Minibinder variants against an Acinetobacter effector binding domain protein

The target was the bacterial transcription activator effector binding domain-containing protein from Acinetobacter.

Target sequence: MMTLTQAHTALLERVSQFTGIDQSRILYPQSKQPFTVPASGLWCSVDILASQSLISGIADSPQTRRTSIIQITCYARPNTGLNALNSLVDAWLSHLEYYQIEQLECLNGEVVQDENTDFVMRYIRVPYRIN

Starting binder sequence: SNGAFLRYAETHGRKPASEVRMMLKLARAGDEEAREQLISYYRKEVIFFQIKLEKDGVSPAEIQRQAEIAMAEIERAVQ

All structures and outcomes were computed rather than measured, with each mutation judged by how the predicted interface scored.

1. Arg43→Gln, in helix 3 of the binder, left predicted affinity about level with the starting design, which remained the template. Arginine had packed against target Gln30 and Ser31 and hydrogen-bonded to the backbone of Tyr28 and Ser31. Glutamine kept those bonds, added one to the backbone of Gln30 and leaned on Leu27 instead, suggesting that a neutral donor could stand in for the charged one.

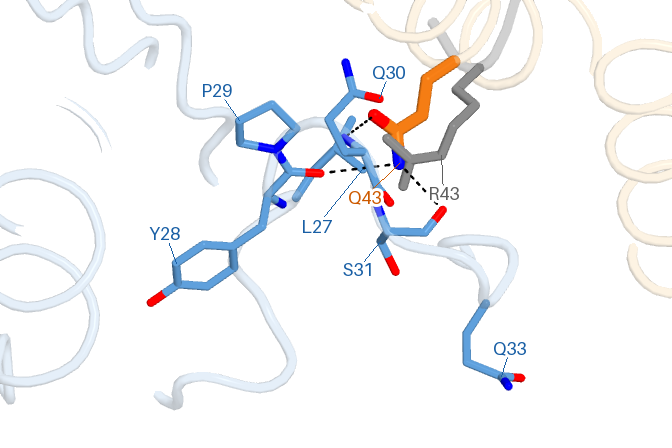
Arg43→Gln, with the old side chain gray, the new one orange and target residues, including Leu27, Tyr28, Gln30 and Ser31, blue. Only one of the repeated predictions is pictured each time, with dashes for its possible hydrogen bonds; the text goes by what most predictions agree on, which may be fewer bonds.

2. Gln50→Ile and Lys55→Asn, both in helix 3, were together predicted to weaken binding greatly. In the template, Gln50 hydrogen-bonded to the backbone of target Phe35 and Val37, and Lys55 formed a salt bridge with target Asp118. An isoleucine side chain cannot hydrogen-bond, and asparagine has no charge. The candidate could not be placed reliably on the target.

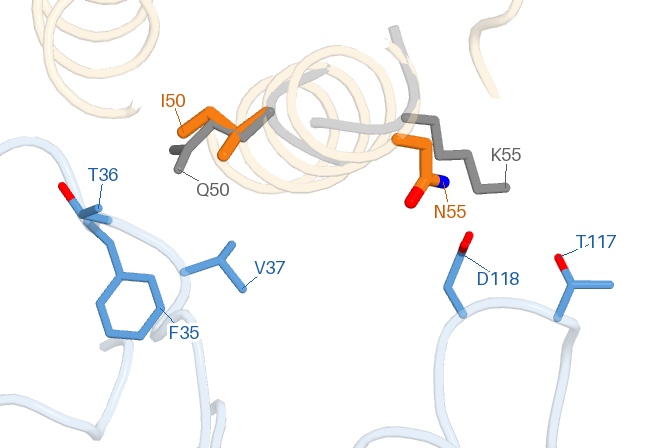
Gln50→Ile and Lys55→Asn, laid onto the template's pose, with target Phe35, Val37 and Asp118.

3. With Ile47→Tyr in helix 3, predicted affinity fell sharply. Isoleucine had nestled in a hydrophobic patch formed by target Leu27, Phe35, Val37 and Trp43. No dependable binding pose emerged for tyrosine, whose larger ring and polar hydroxyl may have been hard to accommodate there.

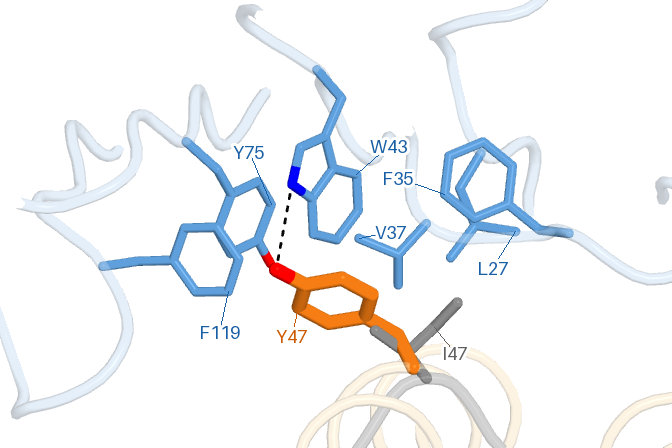
Ile47→Tyr among target Leu27, Phe35, Val37 and Trp43.

4. The candidate combining Asp31→Ser and Gln50→Val scored far below the template. Binder Asp31 lay in a loop with no lasting target contact, whereas valine at position 50 removed the amide that bonded to the target backbone. That made Gln50→Val the likelier cause, but the mutations were not separated and the complex was too uncertain to interpret.

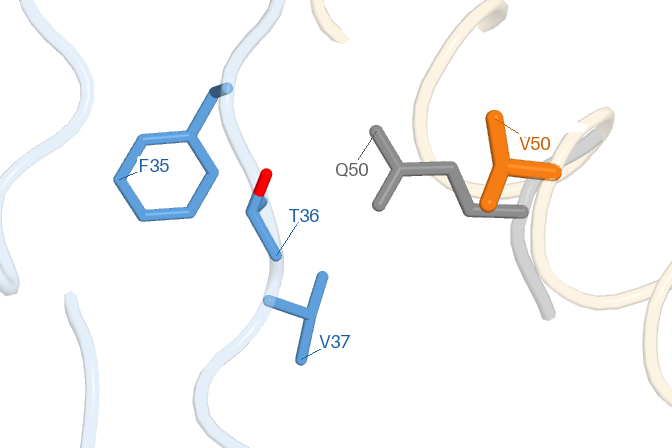
Gln50→Val beside target Phe35, Thr36 and Val37.

5. Lys55→Asn alone was predicted to diminish binding. The short, neutral amide could not reproduce lysine's salt bridge with target Asp118, a plausible cause, although no reliable pose was available to check. The drop was smaller than in candidate 2, implying that Gln50→Ile had added to the loss there.

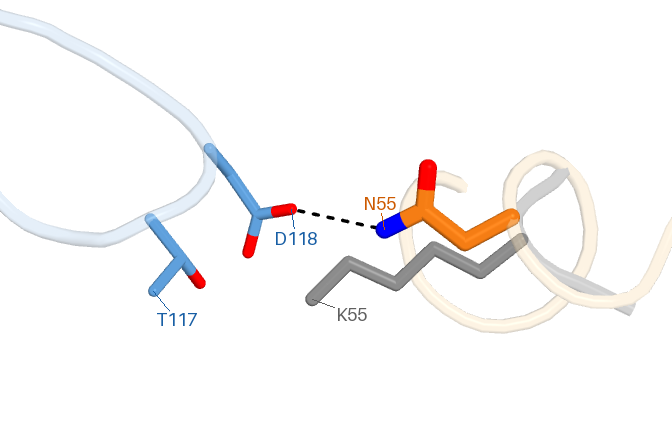
Lys55→Asn near target Thr117 and Asp118.

6. Lys44→Gly, in helix 3, was inferior by the score. It removed the side chain that had paired with target Asp47, and the binder's placement became uncertain. Glycine also leaves a gap and tends to destabilize helices, so the cost need not have come from the lost charge.

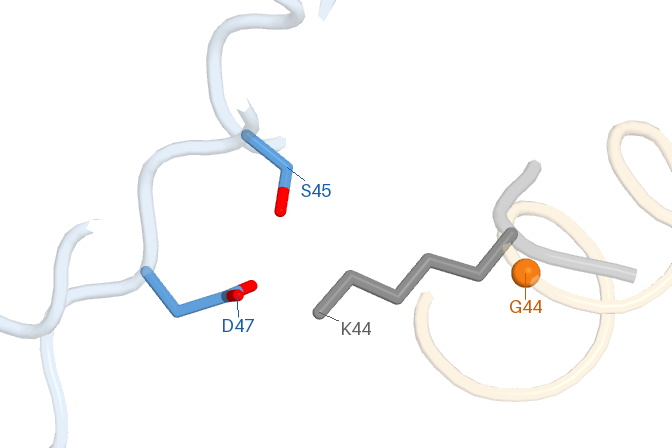
Lys44→Gly opposite target Ser45 and Asp47.

7. Met71→Tyr, in helix 4, was predicted to strengthen binding. Methionine had touched only target Pro34; tyrosine lay against both Gln33 and Pro34 and hydrogen-bonded to the backbone of Phe35. An aromatic ring suits a proline surface, and the hydroxyl probably helped anchor it. The pose also shifted: binder Ser40 bonded to target Asp47, Arg43 to the backbone of target Gln30, and Phe48 met target Phe119, while Ile51 left target Val37. This candidate became the template.

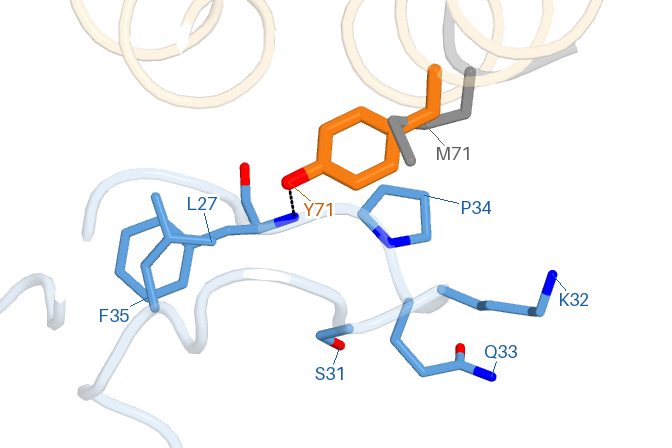
Met71→Tyr alongside target Gln33, Pro34 and Phe35.

8. Ile51→Val, in helix 3, scored about the same as the new template and was not kept. Valine rested on target Asp118 and Phe119 as isoleucine had, though binder Ile47 lost touch with target Leu27. The smaller branched side chain apparently covered this spot adequately.

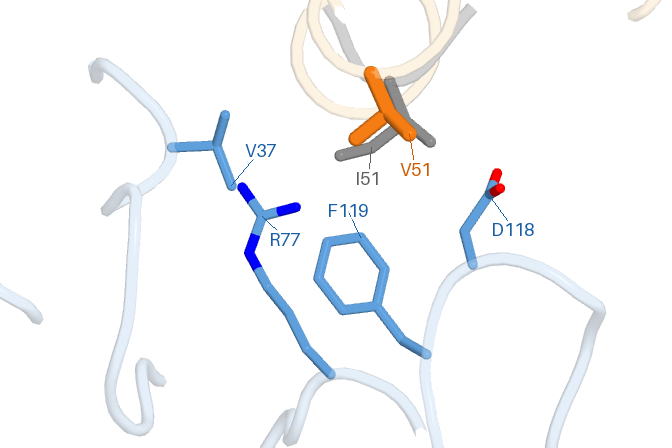
Ile51→Val with target Val37, Arg77, Asp118 and Phe119.

9. Predicted affinity fell steeply with Arg43→Met. Methionine packed against target Leu27 and Gln30 but could not replace arginine's hydrogen bonds to the backbone of Gln30 and Ser31. Binder Ser40 and Phe48 also lost their respective contacts with target Asp47 and Phe119. This target loop seemed to need a polar partner at position 43.

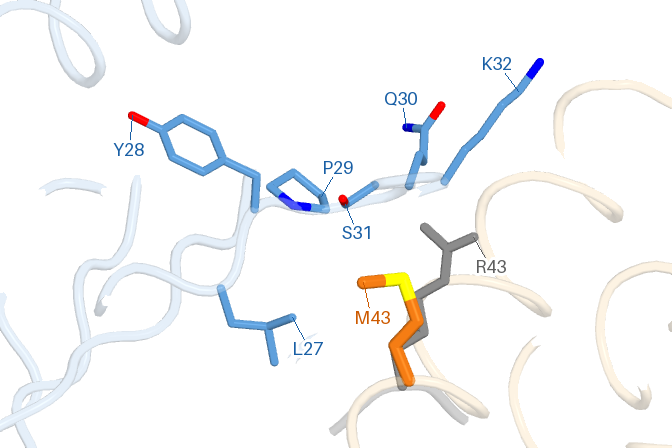
Arg43→Met beside the target loop from Leu27 to Lys32.

10. Arg43→Thr together with Gln50→Val was far inferior by the score. Both original side chains had hydrogen-bonded to the target backbone, Arg43 at Gln30 and Ser31, and Gln50 at Phe35 and Val37. Threonine was probably too short to substitute, and valine is nonpolar. No trustworthy pose resulted, and the loss could not be divided between the two.

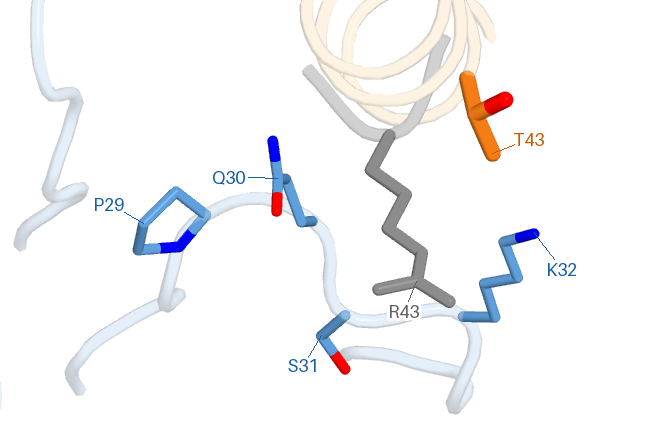
Arg43→Thr with target Pro29, Gln30, Ser31 and Lys32.

11. Met22→Arg, in helix 2, made no appreciable difference to predicted binding, and the template stood. Neither side chain made a consistent contact with the target, which likely explains the tolerance. Binder Glu36 stopped packing against target Gln30, at no evident cost.

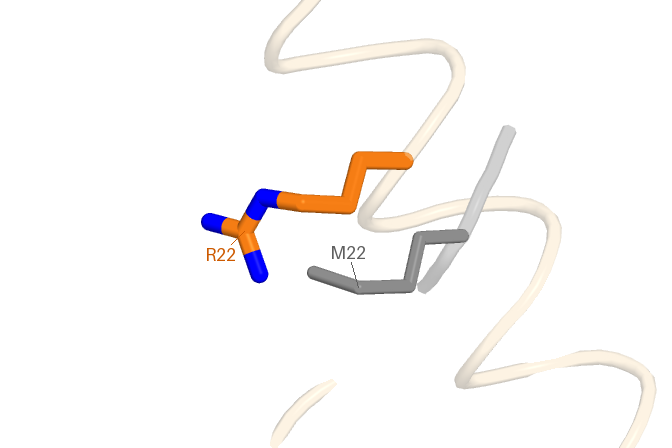
Met22→Arg, with no target residue close enough to be drawn.

12. Gln50→Met, paired with Glu68→Ile in helix 4, scored below the template. Methionine only grazed target Phe35, giving up glutamine's backbone hydrogen bonds, while Ile68 sat on target Pro34 as glutamate had. Helix 4 gained contacts with target Lys32, Pro34 and Thr36, but binder Glu36 and Arg43 lost contacts with target Gln30. The missing bonds at position 50 were a plausible cause, though neither mutation was tested alone.

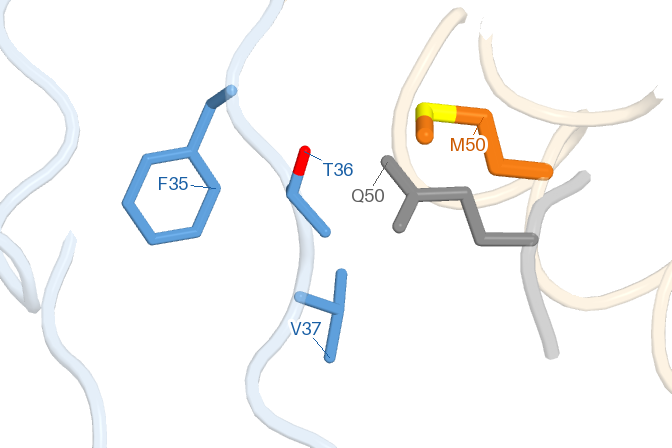
Gln50→Met next to target Phe35, Thr36 and Val37.

13. Gln50→Ser and Glu54→Val, both in helix 3, were predicted to diminish binding severely. Serine probably lacked the reach for glutamine's bonds to target Phe35 and Val37, and valine could not keep glutamate's salt bridge with target Arg77. Either loss could have mattered, and the prediction settled on no clear arrangement of the complex.

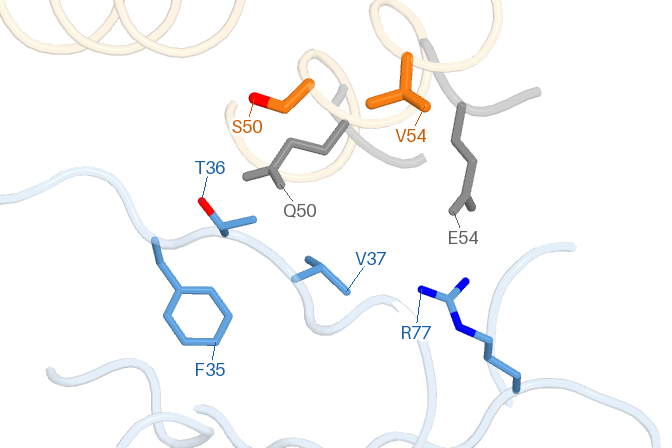
Gln50→Ser and Glu54→Val with target Phe35, Thr36, Val37 and Arg77.

14. Lys44→Ile scored far below the template. Lysine had lain against target Asp47 and formed a salt bridge with it, whereas isoleucine merely brushed Leu27, Ser45 and Tyr75. Binder Gln50 also slipped off target Thr36, while Ile51 regained target Val37. A side chain branched close to the backbone may have fitted poorly where a long, flexible one had been.

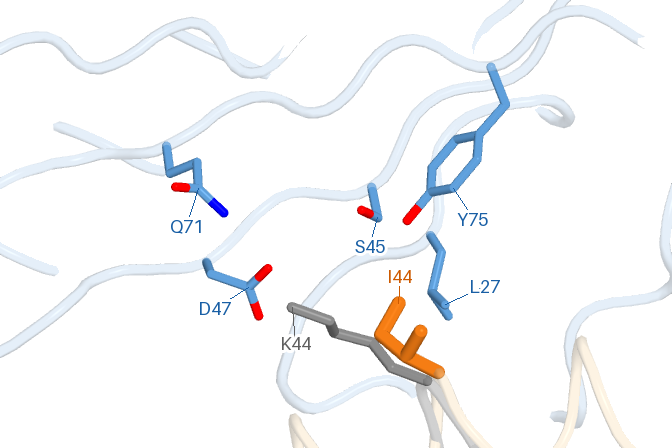
Lys44→Ile facing target Leu27, Ser45, Asp47 and Tyr75.

15. Predicted affinity held roughly steady with Ile39→Gln in helix 3, which was not carried forward. Isoleucine had touched target Gln30, but glutamine found no stable partner, and binder Glu36 and Arg43 also lost contacts with Gln30. These particular contacts appeared to contribute little in this template.

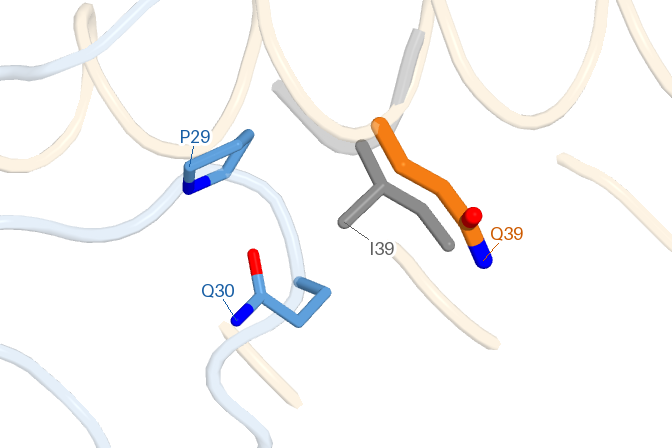
Ile39→Gln near target Pro29 and Gln30.

16. Glu36→Asn in helix 3 and Ala67→Ile in helix 4 were together predicted to boost binding. Asn36 stayed against target Gln30. Alanine had scarcely reached target Pro34 and Phe35, whereas the larger isoleucine packed against Thr36, which also gained a hydrogen bond from binder Gln64. Binder Gln50 lost its bond to target Phe35, and Glu68 its contact with target Pro34. Better coverage of Thr36 may have outweighed those losses, but neither mutation could be credited alone. Both entered the template.

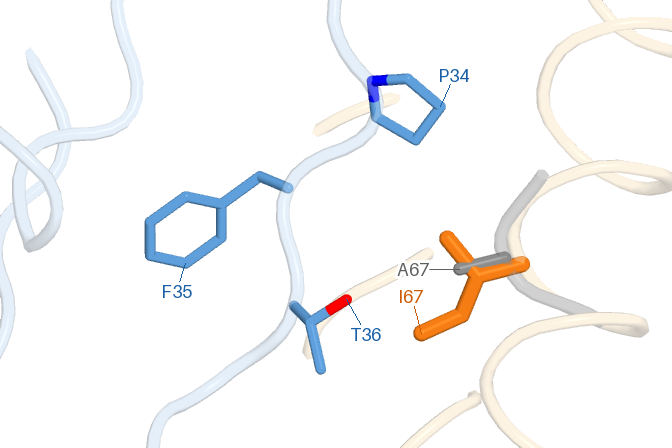
Ala67→Ile beside target Pro34, Phe35 and Thr36.

17. Lys44→Met scored on a par with the template, so lysine was retained. Methionine traded the salt bridge with target Asp47 and contact with Ser45 for packing against Tyr75, and binder Arg43 picked up target Ser31. Set beside the glycine and isoleucine results on earlier templates, this suggested that a long, unbranched side chain mattered more than charge.

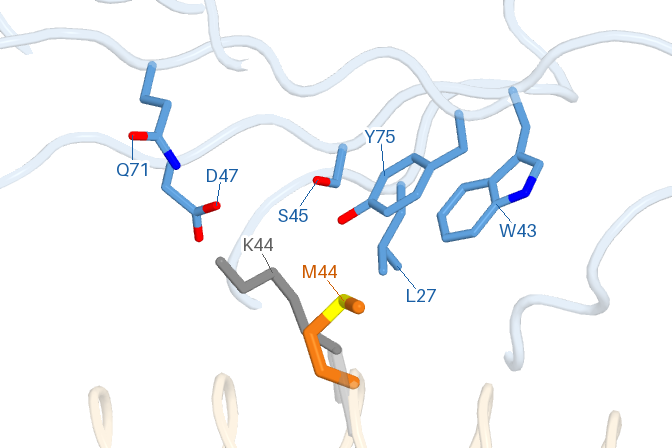
Lys44→Met with target Ser45, Asp47 and Tyr75.

18. When Arg43→Gln was made on the current template, predicted affinity rose sharply, and the mutation was carried forward. Like arginine, glutamine packed against target Gln30 and hydrogen-bonded to the backbone of Gln30 and Ser31. Binder Glu68 returned to target Pro34, while some packing against target Asp47 and Phe119 was lost. These contacts did not explain so large a gain. The same mutation had been neutral in candidate 1, so its benefit seemed to depend on the changes adopted since.

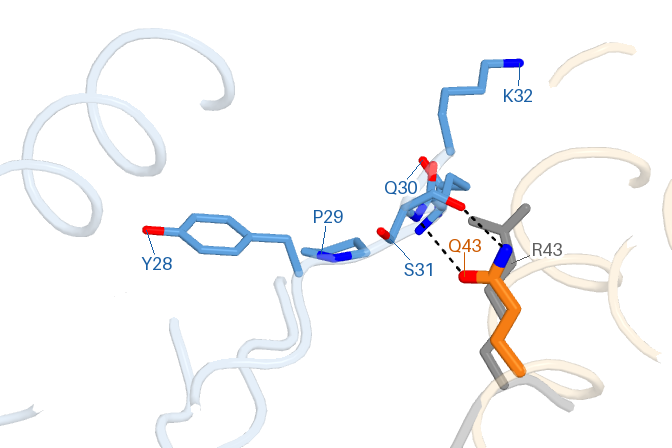
Arg43→Gln beside the target loop from Tyr28 to Lys32.

19. Ile47→Arg was predicted to weaken binding greatly. Arginine still reached target Leu27, Val37 and Trp43 but lost Phe35, and placing a charge in this hydrophobic patch was probably costly. Binder Asn36 also lost a backbone hydrogen bond with target Gln30, and Glu68 came off target Pro34.

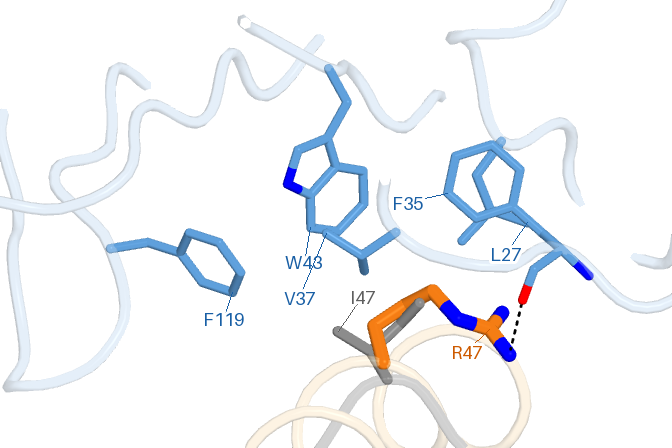
Ile47→Arg among target Leu27, Phe35, Val37, Trp43 and Phe119.

Candidate 18 was the best design overall. It carried Glu36→Asn, Arg43→Gln, Ala67→Ile and Met71→Tyr, scored far above the starting design and had a confidently predicted interface.

Final binder sequence: SNGAFLRYAETHGRKPASEVRMMLKLARAGDEEARNQLISYYQKEVIFFQIKLEKDGVSPAEIQRQIEIAYAEIERAVQ

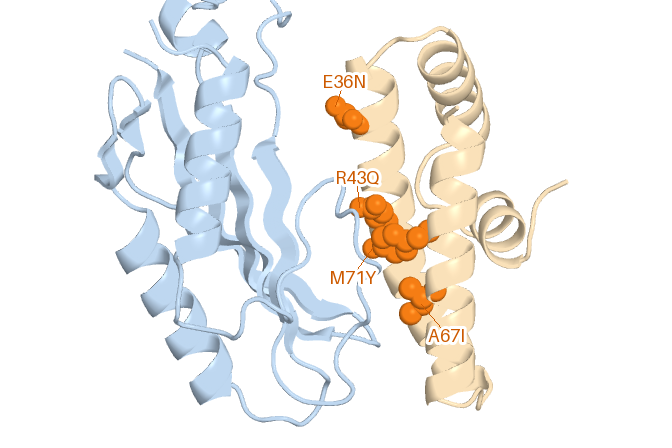
The whole final complex, with the target pale blue, the binder pale orange and side chains that differ from the start as orange spheres.

For this target, the predictions favored a compact hydrophobic anchor on helix 3, flanked by polar side chains that bond to the backbone of the target's loops. Binder Ile47 supplied the anchor against target Leu27, Phe35, Val37 and Trp43, and either isoleucine or valine served at position 51. Position 43 called for a hydrogen-bond donor able to reach target Gln30 and Ser31, with glutamine preferred in the final context. Gln50 appeared to play a similar role at target Val37: every candidate that replaced it scored lower, although each carried a second mutation.

Around that center, the predictions favored Lys55 opposite target Asp118 and a long, unbranched lysine or methionine at position 44. Binder Glu54 paired with target Arg77 but was never tested alone. On helix 4, they favored Tyr71 against target Pro34, and Ile67 against target Thr36 when introduced together with Asn36. They disfavored a large aromatic or charged residue at position 47, a nonpolar one at 43, glycine or isoleucine at 44, and asparagine at 55.